# Nanobody swaps against a Cryobacterium LysM domain-containing protein

The site on this LysM domain-containing protein from Cryobacterium mixes acidic, basic and hydrophobic side chains across helices and loops. A binder faces the problem of covering the nonpolar surface without stripping water from charges that it cannot pair.

Target sequence: MSATTEPSGFKFEPRAFSATPRQFGKSSKPLRPAAGYSESDLRFVAAQLQHRVANVVREELLDVPMTLEGFVNSLRPPPPGMTYDRLVRIQRGETLMQIADLMNWAQQFSAIRALLADEQSWMPVDRVDPPLEVTLER

Starting nanobody (VHH): EVQLVESGGGLVQTGDSLRLSCAASGSAFSDNYGAWFRQAPGKQRELVARVNTEGDTKYADFAKVRFTISRDTAKQTVYLQMSSLRPEDTAVYYCAVLDIYPFYWGQGTQVTVSS

Here is the predicted structure of the unmutated complex.
């Protein structure tokens, strides 16, 4: 049926949750939420992490220096799905970074591993922990 | 498309100073790193210095003491101040706009340092 237009699973543009979408992945400063979203919205939290990862990747590549296309061309062979066009969209926050993309960057750059270990850079302070109460009913 | 125009090269003597300028079209340096590279005959192009959008700089070892990169965002211009020039600094100097997408290059300006 052509009427089924909803994507399977959860999808969004990370940059749409930023007050400054054009700066996605291009600044060491944290994102500010776009109007109507809180810092605790899980989509914004995900966008914040991707923004920080994208910025670190950008800085690491520029310090070589290397373009993103140069990086992709250095892979022999490149993993399936690791194409220049797809990685550009991820860096710009036009599509979600998948966990495998994150693992690739973490293997390439210790700065990514350090970022992941520094939860304050992407975990909001007002996040509600799971309830401590245990359901014991029958 | 980004257009880059270098100027300020020329023939100078050992010990002289020289200031290179690079003007970019549009707002290229507002969102991207500015850089200078150089290429001597028979050698690979090498980074001299770069400046990011926040003004942080990085230099090649040979340039750290004698060269200074700076930017003027209002003029969309990046500069390379070169001091205490030596014959081994003889090269074509290229301005660049750096992003991880394609780098954009100027046509180059010749710097020749005579003994």
């Amino acid at each position: 049926m052509s009427a089924t237009t909803e994507p399977s699973g959860f999808k969004f543009e990370p940059r749409a949750f930023s007050a400054t979408p054009r700066q996605f992945g291009k600044s060491s400063k944290p994102l500010r939420p776009a109007a109507g979203y809180s810092e605790s919205d899980l989509r914004f939290v995900a966008a914040q992490l991707q923004h920080r990862v994208a910025n670190v990747v950008r800085e690491e590549l520029l310090d070589v220096p290397m373009t993103l296309e140069g990086f992709v061309n250095s892979l022999r062979p490149p993993p399936p799905g690791m194409t220049y066009d797809r990685l550009v969209r991820i860096q710009r926050g036009e599509t979600l970074m998948q966990i495998a993309d994150l693992m690739n960057w973490a293997q390439q750059f210790s700065a990514i591993r350090a970022l992941l270990a520094d939860e304050q850079s992407w975990m909001p302070v007002d996040r509600v922990d799971p309830p401590l109460e245990v359901t014991l009913e029958r | 498309e980004v257009q880059l125009v270098e100027s300020g090269g020329g023939l100078v003597q050992t010990g002289d100073s020289l200031r290179l300028s690079c003007a970019a079209s549009g707002s290229a340096f507002s969102d991207n790193y500015g850089a200078w590279f150089r290429q001597a005959p028979g050698k690979q192009r090498e980074l001299v210095a770069r400046v990011n959008t926040e003004g942080d700089t990085k230099y090649a070892d040979f340039a750290k003491v004698r060269f200074t990169i700076s930017r003027d965002t209002a003029k969309q211009t990046v500069y390379l101040q070169m001091s205490s020039l030596r014959p081994e600094d003889t090269a074509v100097y290229y301005c660049a706009v750096l992003d991880i997408y394609p780098f954009y290059w100027g046509q180059g300006t010749q710097v020749t340092v005579s003994s």

All structures and outcomes here came from computation, not from an assay. Numbering is sequential along each chain and follows no antibody scheme. Target residues are labelled as such, and all others belong to the binder.

In the starting design, R50 and K58 of CDR2 formed salt bridges with target D63. In CDR1, D31 hydrogen-bonded to target Q23, and Y33 lay against target R58 and L62. In CDR3, D99 paired with target K26 and R58, while L98, I100 and F103 gathered around target L62. Each variant was built on the best design so far, called the reference, and compared with it.

## N32R+Y33Q

The N32R+Y33Q variant was predicted to bind about as well as the reference, and was set aside. Q33 kept the tyrosine's contact with target L62, lost target R58 and hydrogen-bonded to target E59. R32 found no steady partner, where N32 had made only glancing contacts. Elsewhere, R50 gained a salt bridge to target E59 and D31 lost its hydrogen bond, so gains and losses may have cancelled.

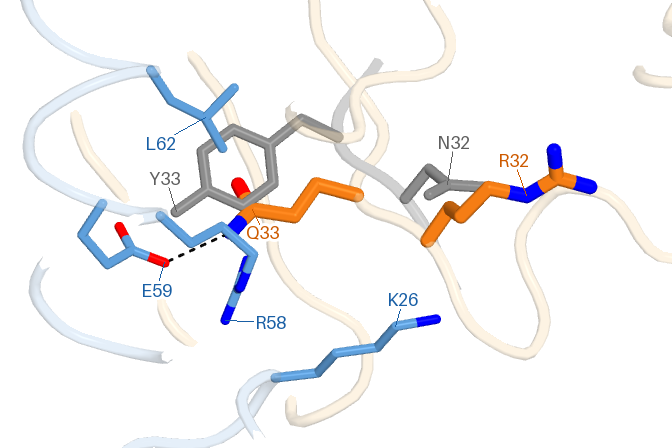
N32R+Y33Q near target K26, R58, E59 and L62, with old side chains gray, new ones orange and target residues blue. Throughout, dashed lines are the polar contacts of just the one model drawn; a bond that most other predictions lack is treated as absent in the text.

## D31N

For the D31N variant, the modelled interface bound worse, so D31 stayed. Both side chains hydrogen-bonded to target Q23, and the contacts did not explain the drop. The negative charge may have been useful near target K26.

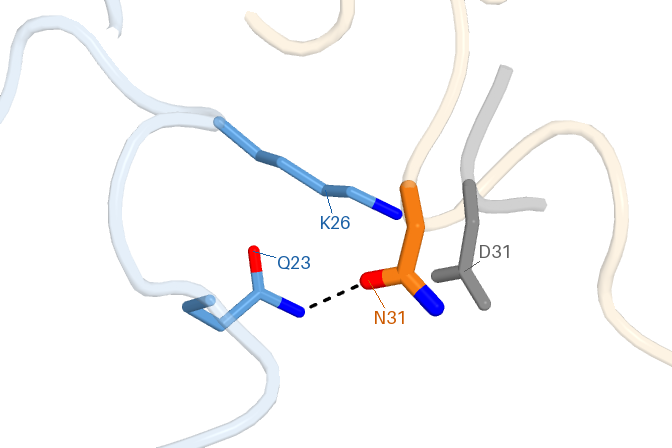
D31N beside target Q23 and K26.

## R50D

The R50D variant was expected to bind far more weakly than the reference. No reliable pose emerged. Aspartate put a negative charge where arginine had paired with target D63, plausibly turning attraction into repulsion.

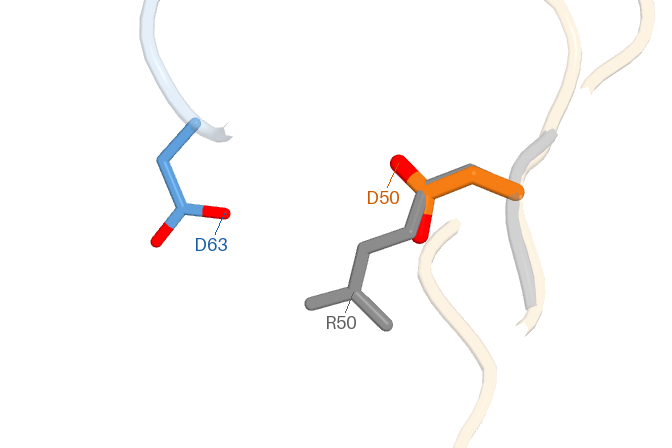
R50D, overlaid on the earlier design's pose, beside target D63.

## R50F

The R50F complex was computed to hold together far less tightly than the reference. Again the binder could not be placed with confidence. Phenylalanine offers bulk but cannot form the salt bridge to target D63, which suggested that losing the positive charge was costly even without repulsion.

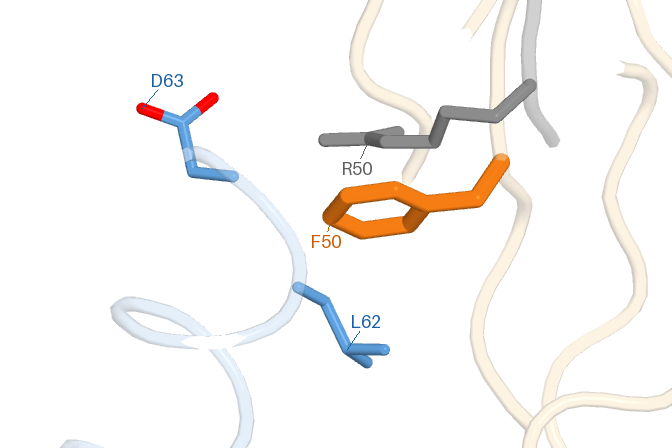
R50F beside target L62 and D63.

## I100D+P102L+F103L

Carrying I100D+P102L+F103L, the predicted complex appeared more stable and became the reference. I100 had rested against target R58, L61, L62, L68 and Q91, with a backbone hydrogen bond to target L68. D100 instead formed a salt bridge with target R92. L103 only grazed target L62, P65 and T67, which F103 had covered, and position 102 had no steady contact before or after.

Elsewhere, F37, L47 and R50 gained contacts with target L62, D63 and E59 respectively, while Y101 left target V88 and R92. The new charge pair may have encouraged this rearrangement, but no single swap could be credited.

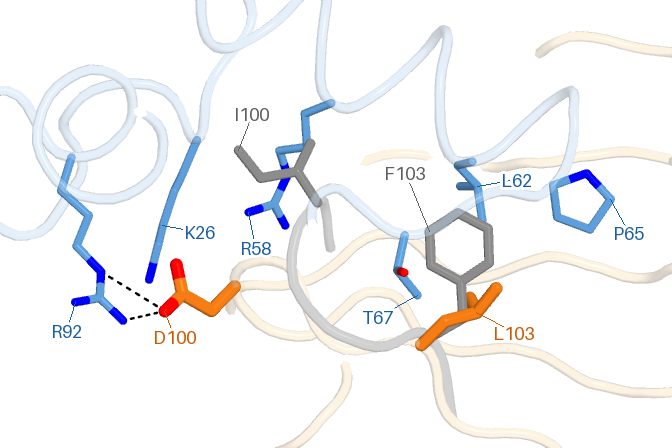
I100D and F103L near target K26, R58, L62, P65, T67 and R92, with the old binder overlaid on the new pose.

## R50Y+T53Y

The R50Y+T53Y variant was predicted to bind less avidly than the reference. Y50 lay against target E59 and L62 but lacked arginine's salt bridges to target E59 and D63. Where T53 had only brushed target K26, Y53 contacted target Q23, K26 and S27, hydrogen-bonding to the first. These additions, and a new salt bridge from D31 to target R22, apparently did not repay the lost charge pairs.

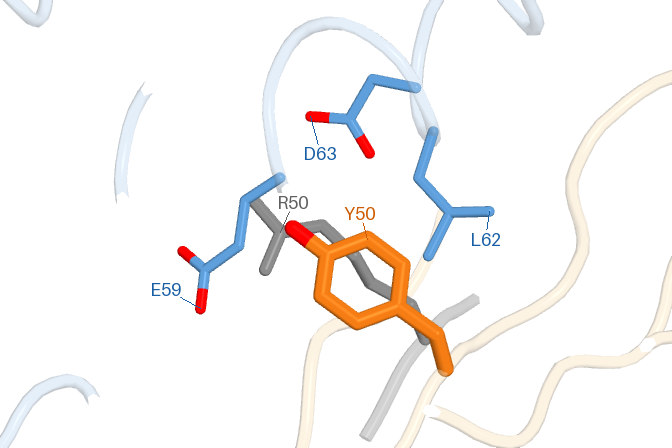
R50Y beside target E59, L62 and D63.

## E54D+Y101F

For the E54D+Y101F variant, the modelled interface bound better, and both swaps were carried forward. D54 kept the glutamate's hydrogen bond to target S27 and its contact with target K29. F101 gave up the tyrosine's hydrogen bond to target Q91 and its contact with target R58, settling among target L68, V88, Q91 and R92. A ring without a hydroxyl may have suited this partly nonpolar patch, although the shorter acid could also have contributed.

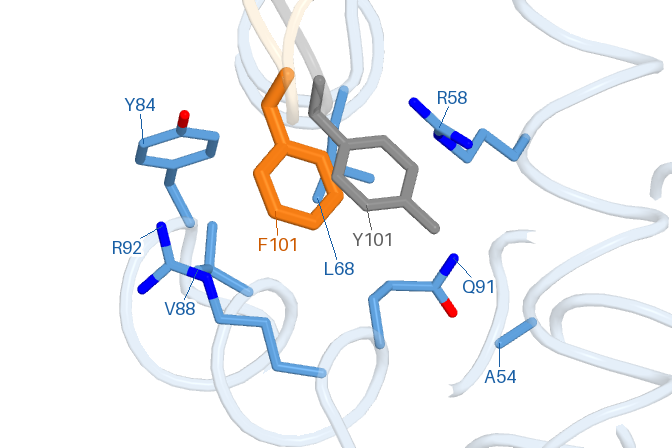
Y101F among target R58, L68, V88, Q91 and R92.

## N52R+T53I+D54F

The N52R+T53I+D54F variant was expected to bind far more weakly than the reference. It had no dependable pose. N52, T53 and D54 had hydrogen-bonded to target S28, the backbone of target K26 and target S27 respectively. Larger side chains probably disrupted this polar fit, and the added positive charge may have been unwelcome beside the target's lysines.

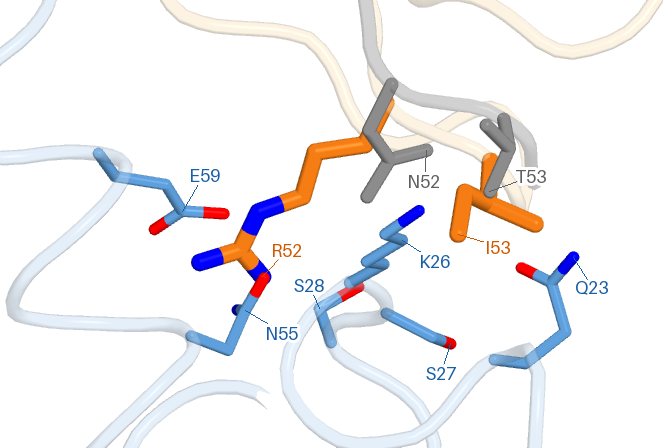
N52R and T53I, overlaid on the earlier design's pose, near target Q23, K26, S27 and S28.

## Y33R+T53V+D54Y

The Y33R+T53V+D54Y complex was computed to bind far less tightly than the reference. Its geometry was too uncertain to interpret. Y33 had hydrogen-bonded to target N55 and E59 and leaned on target R58 and L62. An arginine there may have repelled target R58, while the other swaps put the hydrogen bonds to target K26 and S27 at risk.

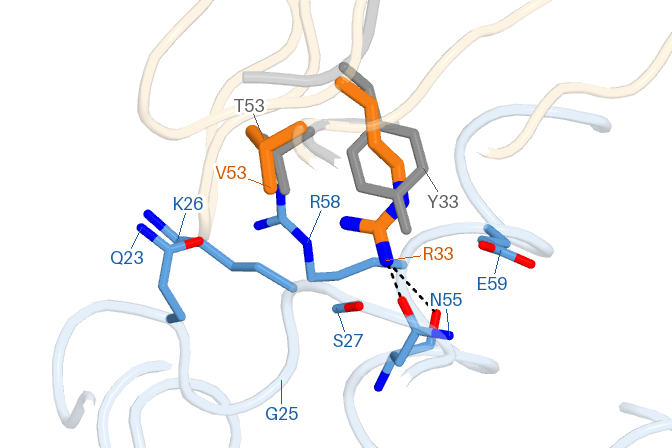
Y33R and T53V near target K26, S27, N55, R58 and E59.

## D31E+N32E+D54G

Carrying D31E+N32E+D54G, the modelled complex appeared about as stable as the reference, which was retained. E32 turned a marginal contact into salt bridges with target K26 and R58, while position 31 stayed peripheral. G54 lost the hydrogen bond to target S27, N52 lost its bond to target S28, and L98 left target L62. The new charge pairs may simply have offset those losses.

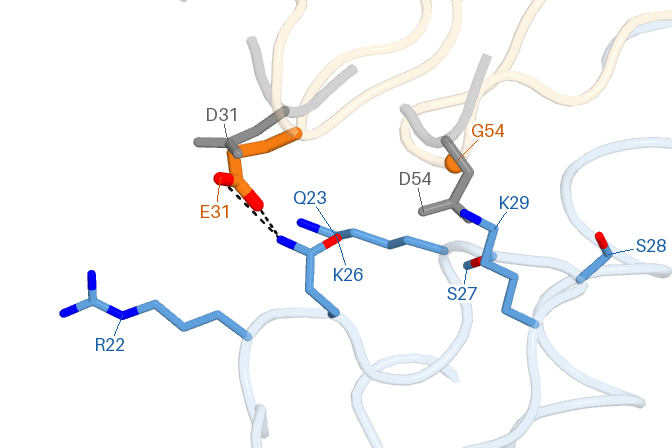
D31E and D54G near target Q23, K26, S27, S28 and K29.

## T53P+D54E+L98S

The T53P+D54E+L98S variant was predicted to bind much as the reference did, and was not adopted. Proline lost the threonine's hydrogen bond to the backbone of target K26, while E54 preserved the bond to target S27. S98 still touched target L62 but no longer held target R58. The lost contacts seemed dispensable in this combination.

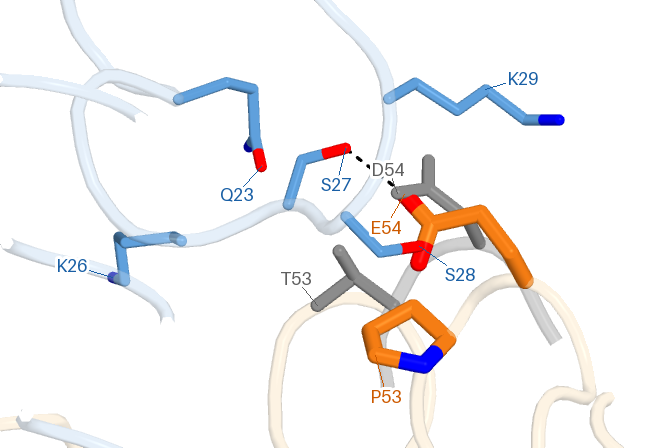
T53P and D54E near target K26, S27, S28 and K29.

## D56S

For the D56S variant, the computed interface bound better, making it the new reference. D56 had hydrogen-bonded to target S28, whereas S56 had no lasting contact. N52 also lost its bond to target S28, and framework F37 gained contact with target D63. These changes did not readily explain the gain. Removing an acid that had no salt-bridge partner may have lowered the cost of shedding water.

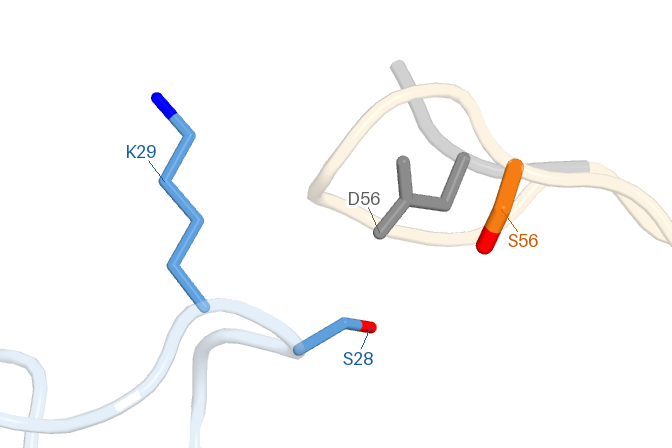
D56S beside target S28 and K29.

## R50N+L98D+D100E

The R50N+L98D+D100E variant was expected to bind far more weakly than the reference. N50 offered a hydrogen bond to target D63 in place of salt bridges to target E59 and D63. D98 paired with target R58, which leucine had lain against, and E100 kept the salt bridges to target K26 and R92. F37 lost target L62, and F101 lost target V88. Given the earlier swaps at position 50, the missing arginine was the likeliest cause, though it was not isolated here.

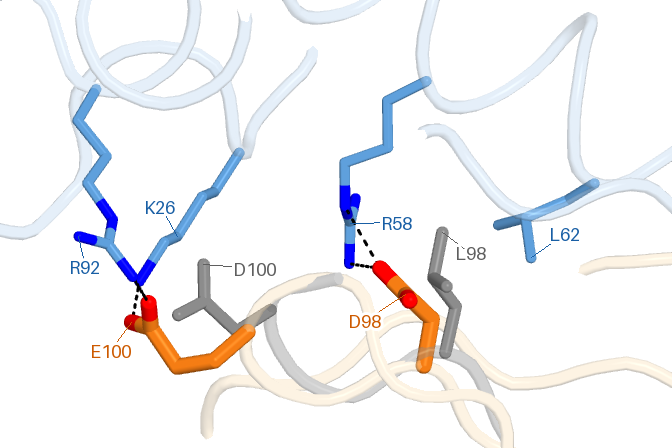
L98D and D100E near target K26, R58, L62 and R92.

## D54N+F101A

The D54N+F101A complex was predicted to bind far less tightly than the reference. No trustworthy pose was found. Alanine removed the ring that had covered target L68, V88, Q91 and R92, and asparagine neutralized the acid beside target K29. Because an earlier combination had tolerated glycine at 54, the lost ring was the more probable cause.

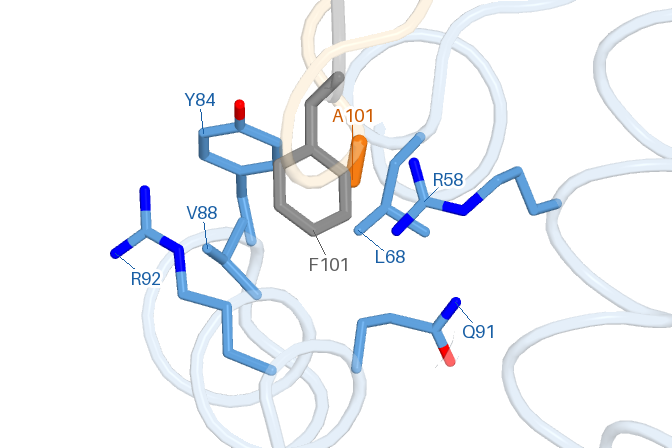
F101A among target L68, Y84, V88, Q91 and R92.

## L98S+D100V+L103I

Carrying L98S+D100V+L103I, the modelled complex appeared far less stable than the reference. V100 touched target R58 and made a backbone hydrogen bond to target L68, but the salt bridges to target K26 and R92 were gone. S98 lost target R58, while I103 sat more closely on target P65, M66 and T67. L98S had been tolerated in another combination, so the lost charge at 100 was a plausible explanation.

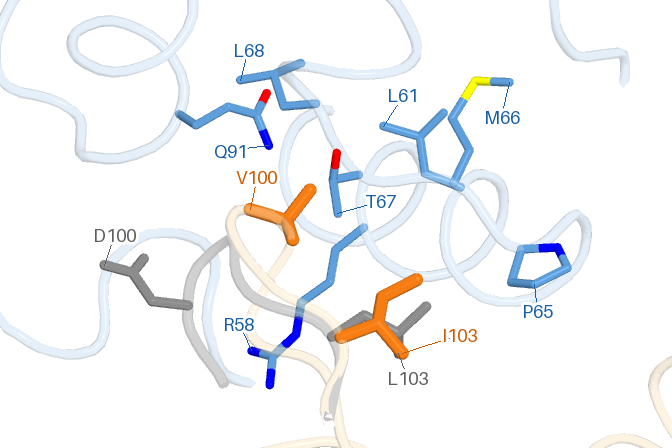
D100V and L103I near target R58, P65, M66, T67 and L68, with the old binder overlaid on the new pose.

## Y33T+D54L+L103Y

The Y33T+D54L+L103Y variant was predicted to bind far less avidly than the reference. T33 kept a hydrogen bond to target E59 but lost the ring's contacts with target R58 and L62, and L54 no longer reached target K29. Y103 gained hydrogen bonds to the backbone of target L61 and M66, while F37 lost target D63 and W105 lost target P65. The lost aromatic contacts may have outweighed the new bonds, but any of the swaps could have been responsible.

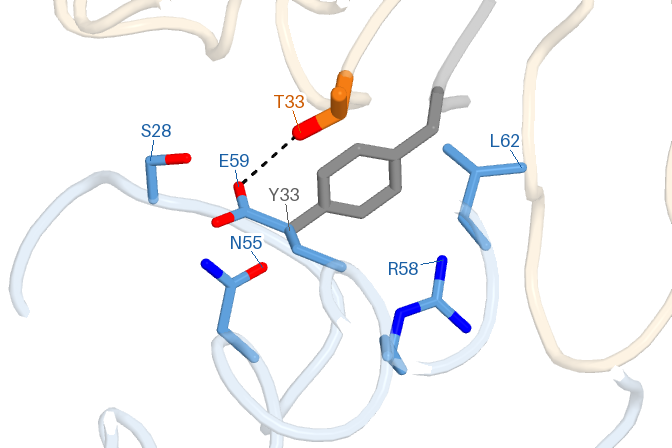
Y33T near target N55, R58, E59 and L62.

## D100L+F101Y+L103I

For the D100L+F101Y+L103I variant, the computed interface bound far worse. L100 traded the salt bridges for contacts with target R58, L68 and Q91, much like the original isoleucine. Y101 lay on target Y84 and V88, having left target L68, Q91 and R92, and I103 rested on target P65 and T67. This again pointed to the acid at 100, although both variants that removed it also carried L103I.

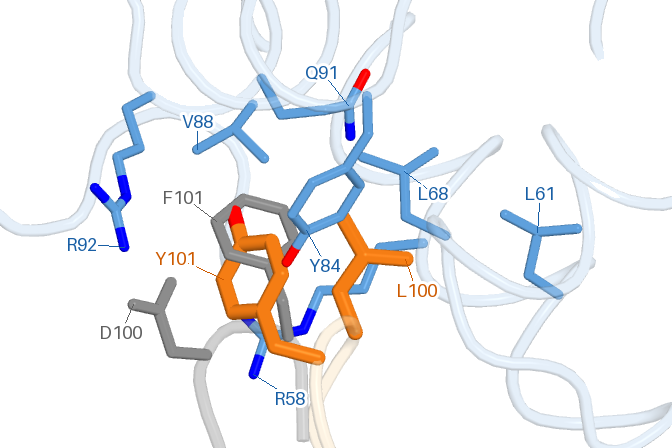
D100L and F101Y near target R58, L68, Y84, V88, Q91 and R92.

## The final design and what the site favored

The best design was the D56S variant, which carried E54D+D56S+I100D+Y101F+P102L+F103L relative to the start. It was predicted to bind far better than the starting nanobody, through a confidently modelled interface.

Final sequence: EVQLVESGGGLVQTGDSLRLSCAASGSAFSDNYGAWFRQAPGKQRELVARVNTDGSTKYADFAKVRFTISRDTAKQTVYLQMSSLRPEDTAVYYCAVLDDFLLYWGQGTQVTVSS

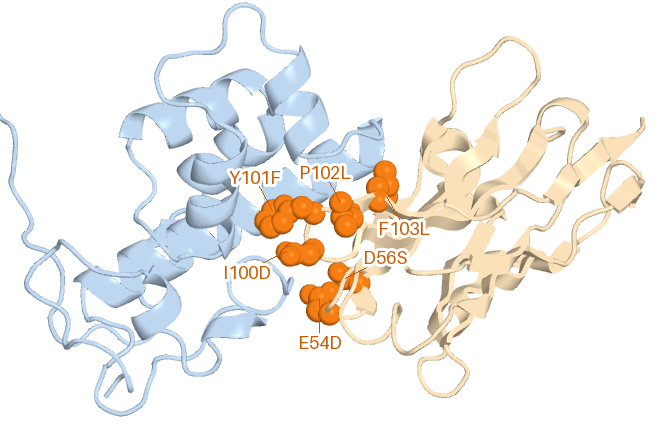
The whole final complex, with the target pale blue, the binder pale orange and side chains that differ from the start as orange spheres.

The predictions favored matched charges with aromatic contacts alongside. R50 paired with target E59 and D63, supported by K58, and every variant that replaced it fared worse. Aspartate at 100 met target K26 and R92, and phenylalanine at 101 covered target L68, V88, Q91 and R92. Y33 combined a ring against target R58 and L62 with a hydrogen bond to target E59. The evidence for 33, 100 and 101 came only from combined swaps. L98 and framework F37, L47 and W105 completed the surface around target L62, D63 and P65.

Near the target's lysine-bearing loop, the predictions preferred serine to aspartate at 56 and accepted an acid or, in one combination, glycine at 54. They disfavored neutralizing D31 in the starting design, as well as combinations that put a bulky hydrophobic or aromatic residue at 54, removed the ring at 33 or 101, or returned position 100 to a nonpolar side chain.